The target was an HTH merR-type domain-containing protein from Lachnospiraceae, possibly just one domain of it.

Target sequence: MKIKDVEKQVGISKANIRFYEEEGLIHPARNQENNYREYSESDVEQLREIKKLRLIGIPVQEIKDIYENRLRLYRKHYLTD

Starting antibody Fv, with each chain numbered sequentially: VH: QVQLVQSGAEVKKPGSSVKVSCKASGGTFNMLIASWVRQAPGQGLEWMGWIISLLDMTNYAQKFQGRVIITADESSNTAYMELNSLKSEDTAVYYCAKIVTLRDGDDYGGETSVIAIWGQGTMVTVSS VL: DIVLTQTPLSLPVSLGDQASISCRSSQSLVDSYGNNRLHWYLQKPGQSPKLLIYKASNRISGVPDRFSGSGSGTDFTLKISRVEAEDLGVYFCSQFSFSRPYTFGAGTKLELK

All structures, and all verdicts on whether binding rose, fell or held, were computed rather than measured.

## Round 1: light 31 and 98

Light D31T with light F98E came out far behind the starting design in the prediction. D31, in CDR-L1, had rested against target Q61, while the F98 ring in CDR-L3 lay across target E62, D65 and I66. The variant had no reliable pose. Replacing that ring with a carboxylate beside two acids plausibly hurt, though D31T may have contributed.

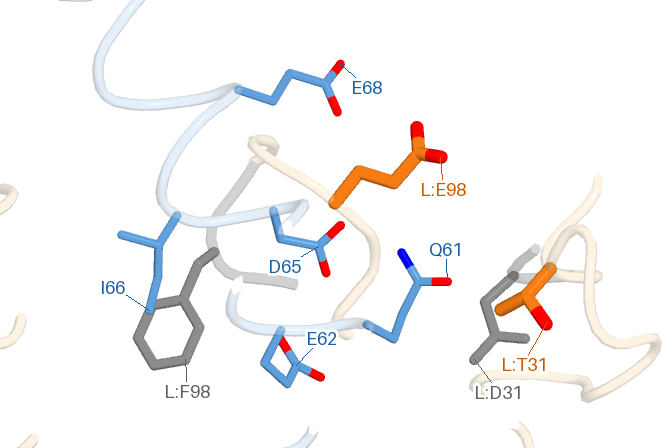
Light F98E and D31T overlaid on the earlier pose near target Q61, E62, D65 and I66, with old side chains gray, new ones orange and target residues blue. Each close-up shows one of several predicted models, with close polar atoms joined by dashes; the discussion ignores those that don't recur across predictions.

## Round 2: heavy 111 and light 98

Heavy E111R plus light F98R also fell far behind in the prediction. E111, in CDR-H3, had formed a salt bridge with target R54 and touched P59. No dependable pose emerged, so the swaps could not be disentangled, but offering target E62 and D65 an opposite charge was not enough in this pairing.

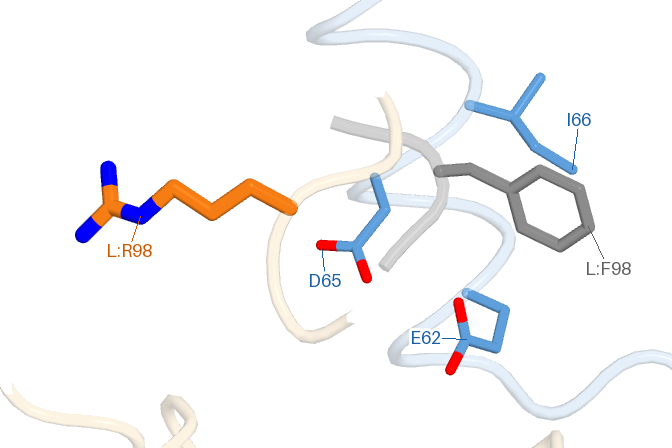
Light F98R overlaid on the earlier pose beside target E62, D65 and I66.

## Round 3: light 96 and 97

Light F96M and S97A finished level with the parent sequence in the prediction. Either residue at 96 only grazed target E62. Alanine at 97 gave up serine's hydrogen bond to target D65, while light F98 gained a backbone hydrogen bond to E62. The serine hydroxyl seemed dispensable, and the parent sequence stayed.

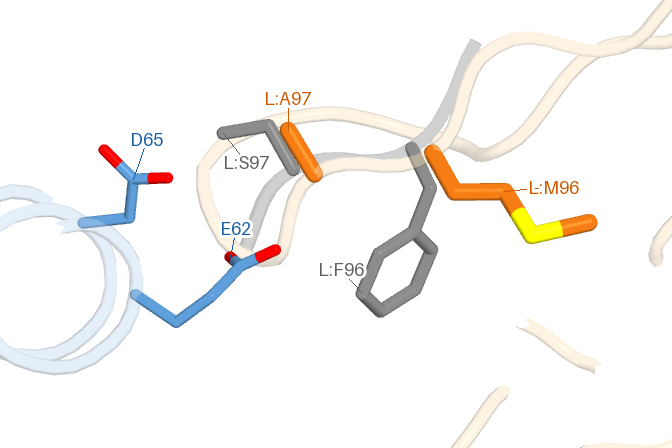
Light S97A and F96M near target E62 and D65.

## Round 4: heavy 106 and 111

Heavy D106N with E111K came out ahead in the prediction and became the parent sequence. Position 106 had no lasting target contact before or after. K111 still touched target P59 but lost the salt bridge to R54. Elsewhere, heavy S113 traded packing for a hydrogen bond to target E62, and light S99 gained a backbone hydrogen bond to R72. Heavy Y108 lost touch with target F19, as did light D31 with Q61.

Both swaps removed negative charge, which may have suited the acidic surface around target E62 and D65, but neither was tested alone.

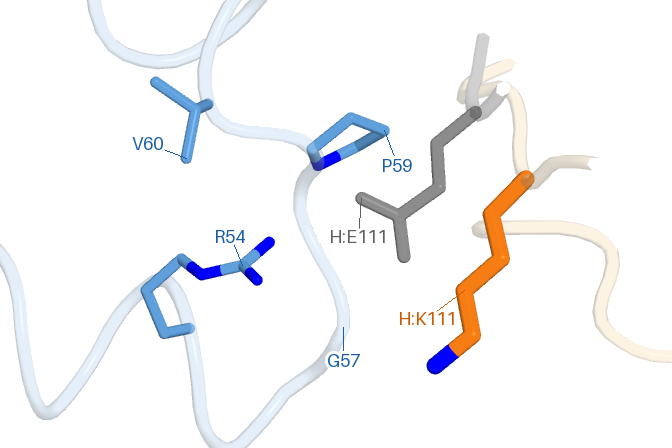
Heavy E111K near target R54, G57, P59 and V60.

## Round 5: light 97 and 98

The prediction put light S97G with F98Y far behind. In the new parent sequence, S97 only brushed target D65, while F98 covered E62, D65 and I66 and made a backbone hydrogen bond to N69. The variant could not be placed with confidence. Tyrosine's hydroxyl may have fitted poorly, or glycine may have loosened the loop.

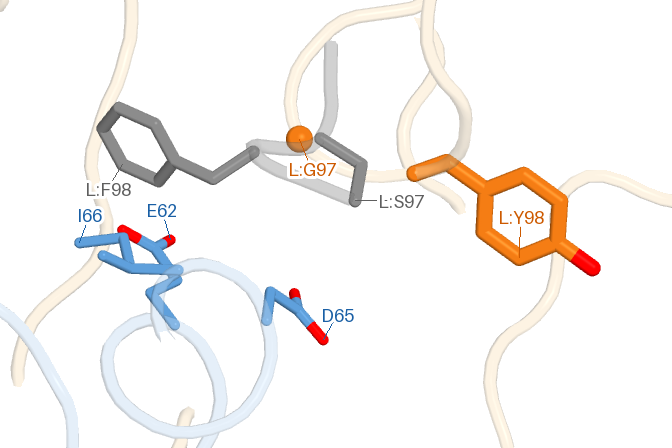
Light F98Y and S97G overlaid on the earlier pose beside target E62, D65 and I66.

## Round 6: heavy 55 and light 33

Heavy L55R and light Y33L came out behind in the prediction. In CDR-H2, R55 kept leucine's packing against target E49 and added a salt bridge to it, but brought its charge close to target R70. Light L33 lost tyrosine's contact with Q61. Heavy M57 also left target N69, and light R37 lost its salt bridge to D65 while gaining contact with E62. Repulsion and lost contacts probably outweighed the new ion pair.

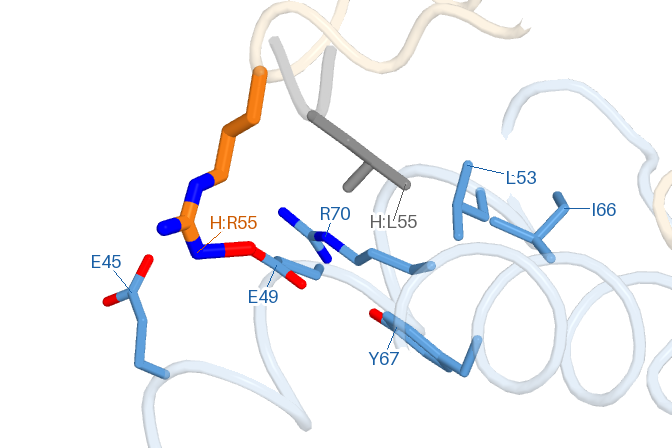
Heavy L55R among target E49, L53, I66 and R70.

## Round 7: heavy 33 and light 33

Pairing heavy I33Y with light Y33S left the design behind in the prediction. Heavy I33, in CDR-H1, had packed against target I56 and I58, whereas tyrosine reached only I58. The small light S33 had no lasting contact with Q61. Both Y33 replacements had now lost that contact and trailed, suggesting the ring was useful, although each came with another swap.

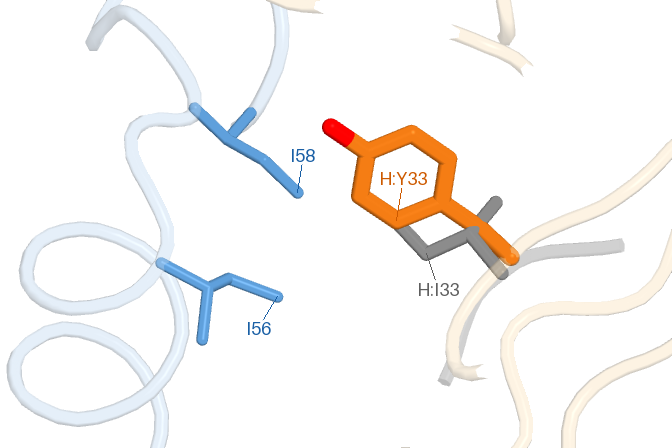
Heavy I33Y beside target I56 and I58.

## Round 8: heavy 54 and 113

Heavy L54E with S113T made no real difference in the prediction, so neither was kept. Leucine had leaned on target K52, and glutamate only skimmed it, forming no salt bridge. T113 preserved both of serine's hydrogen bonds to target E62 and added packing, while light S99 lost its bond to R72. Small gains and losses may have cancelled.

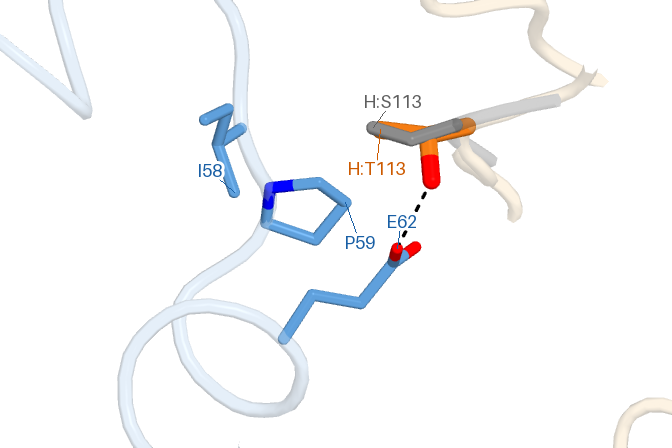
Heavy S113T near target I58, P59 and E62.

## Round 9: heavy 55 and light 37

Heavy L55I and light R37K moved ahead in the prediction, and both were carried forward. I55 kept the contact with target E49, reached L53 and made a backbone hydrogen bond to R70. In CDR-L1, K37 formed a salt bridge with target E62, where arginine had paired with D65. A branched, uncharged side chain seemed to suit the site by L53, though the lysine may share the credit.

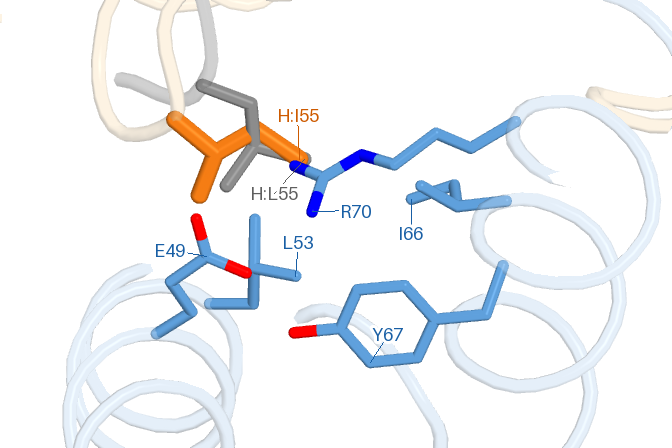
Heavy L55I among target E49, L53, I66 and R70.

## Round 10: heavy 59 and 101

With heavy N59F and T101V, the design came out ahead in the prediction, giving a new parent sequence. In CDR-H2, asparagine had touched only target L73, while phenylalanine spanned N69 and L73. In CDR-H3, valine put a methyl where threonine had a hydroxyl and extended the contact from target G57 to I58. The added nonpolar packing probably more than paid for losing heavy I55's backbone bond to R70.

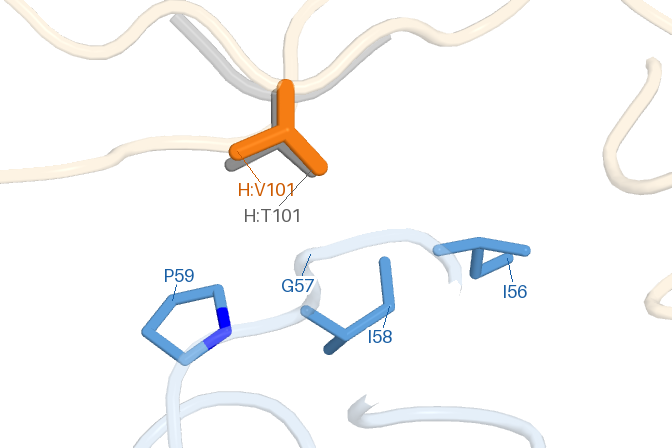
Heavy T101V near target I56, G57, I58 and P59.

## Round 11: heavy 101 and light 98

Heavy V101L together with light F98N landed far behind in the prediction, and without a trustworthy pose. Leucine may have been too long for valine's place against target G57 and I58. The small, polar asparagine was also unlikely to match the ring's coverage of target E62, D65 and I66.

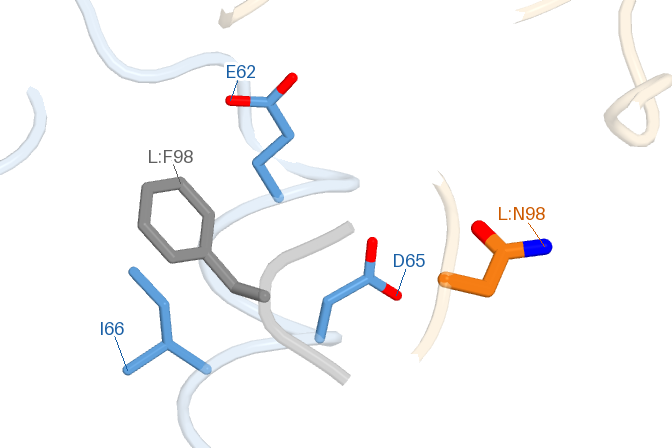
Light F98N overlaid on the earlier pose beside target E62, D65 and I66.

## Round 12: heavy 59 and light 98

Heavy F59I and light F98V came out far behind in the prediction. I59 held target N69 but lost L73. V98 still touched E62, D65 and I66 but lacked the backbone hydrogen bond to N69, and heavy I33 slipped off target I56. Hydrophobicity alone was apparently insufficient, and one or both sites seemed to need a ring's reach.

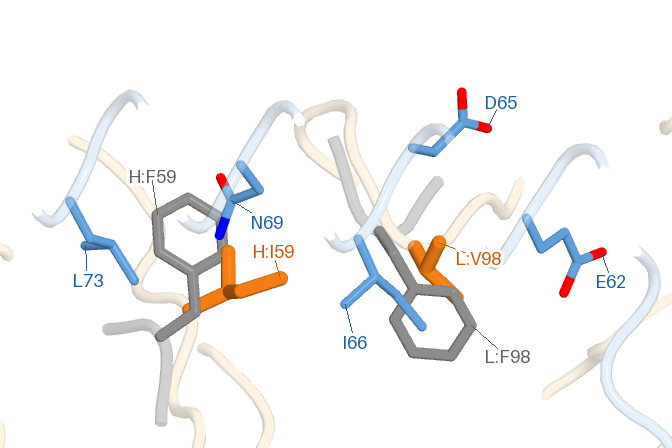
Light F98V and heavy F59I with target E62, D65, I66, N69 and L73.

## Round 13: heavy 111 and light 98

For heavy K111A with light F98G, the prediction again placed the variant far behind. Lysine and alanine both made only glancing contact near target P59 and E62. Glycine lost all the ring's packing and the bond to N69, making just a backbone hydrogen bond to D65. Heavy W50 picked up target I66 and heavy Y108 regained F19, while heavy M57 lost N69. The missing ring was the likelier cause.

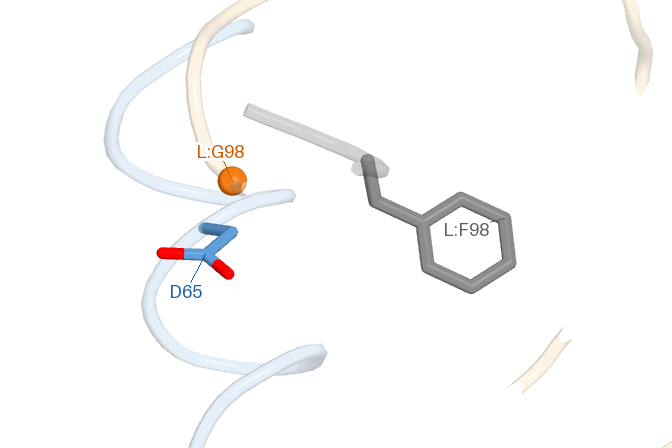
Light F98G near target D65, with the old binder overlaid on the new pose.

## Round 14: heavy 54 and 57

Heavy L54Q plus M57I trailed far behind in the prediction. Leucine had packed against target K52 and I56, which glutamine only grazed. Methionine had spanned N69 and R70, but the shorter isoleucine kept only R70. Since a polar residue at 54 had been tolerated in round 8, M57I was the stronger suspect, though the background differed.

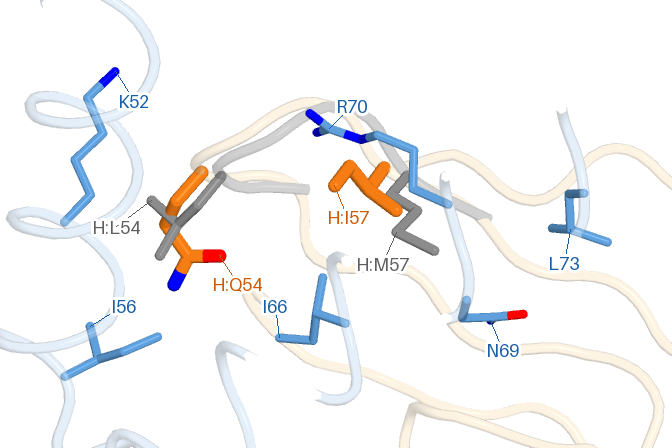
Heavy M57I and L54Q with target K52, I56, N69 and R70.

## Round 15: light 32 and 99

Light S32D and S99A came out about even in the prediction and were not kept. D32 still touched target Q61 but lost serine's hydrogen bond to it. A99 retained both the packing on D65 and the backbone hydrogen bond to R72, neither of which needed a hydroxyl.

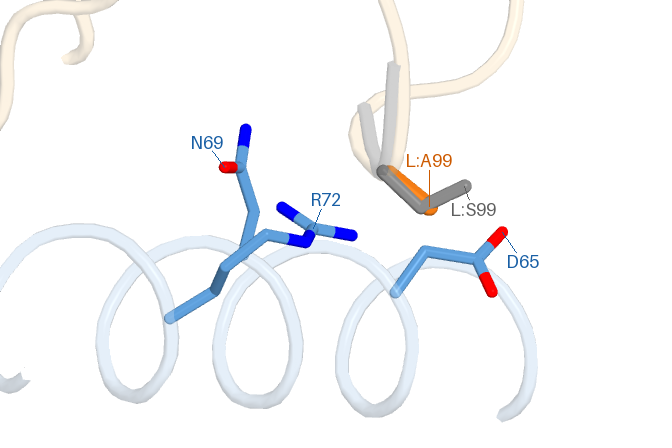
Light S99A near target D65, N69 and R72.

## The resulting design

The best design was the round 10 parent sequence, carrying heavy L55I, N59F, T101V, D106N and E111K plus light R37K. It came out far ahead of the start in the prediction, with a confidently modelled interface.

Final sequence: VH: QVQLVQSGAEVKKPGSSVKVSCKASGGTFNMLIASWVRQAPGQGLEWMGWIISLIDMTFYAQKFQGRVIITADESSNTAYMELNSLKSEDTAVYYCAKIVVLRDGNDYGGKTSVIAIWGQGTMVTVSS VL: DIVLTQTPLSLPVSLGDQASISCRSSQSLVDSYGNNKLHWYLQKPGQSPKLLIYKASNRISGVPDRFSGSGSGTDFTLKISRVEAEDLGVYFCSQFSFSRPYTFGAGTKLELK

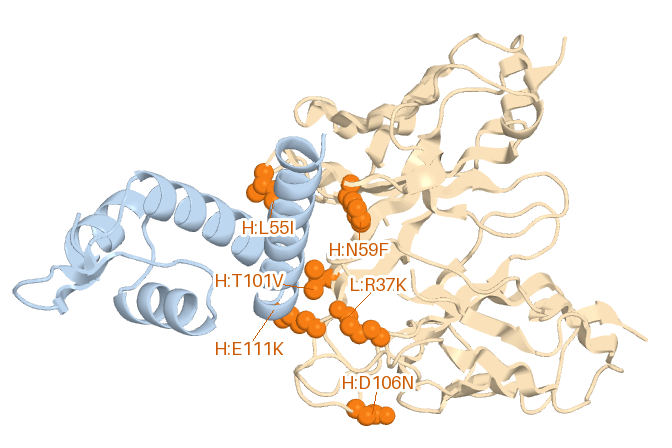
The final complex, with the target pale blue, the binder pale orange and side chains that differ from the start as orange spheres.

## What this target wanted

The predictions favored phenylalanine at light 98, over target E62, D65 and I66. Every replacement, whether charged, polar, small or tyrosine, fell far behind, though always alongside a second swap.

On the heavy chain they favored close nonpolar packing: I33 and V101 around target I56 to I58, I55 by L53, the long M57 across N69 and R70, and F59 reaching L73. Polar contacts centered on target E62, which took hydrogen bonds from heavy T112 and S113 and a salt bridge from light K37, while light Y33 covered Q61. Removing the acids at heavy 106 and 111 was favored as a pair, and light 32, 96, 97 and 99 tolerated the modest swaps tried in rounds 3 and 15.

The predictions argued against shrinking the contacting rings, shortening heavy M57, or chasing a salt bridge that put a positive charge beside target R70.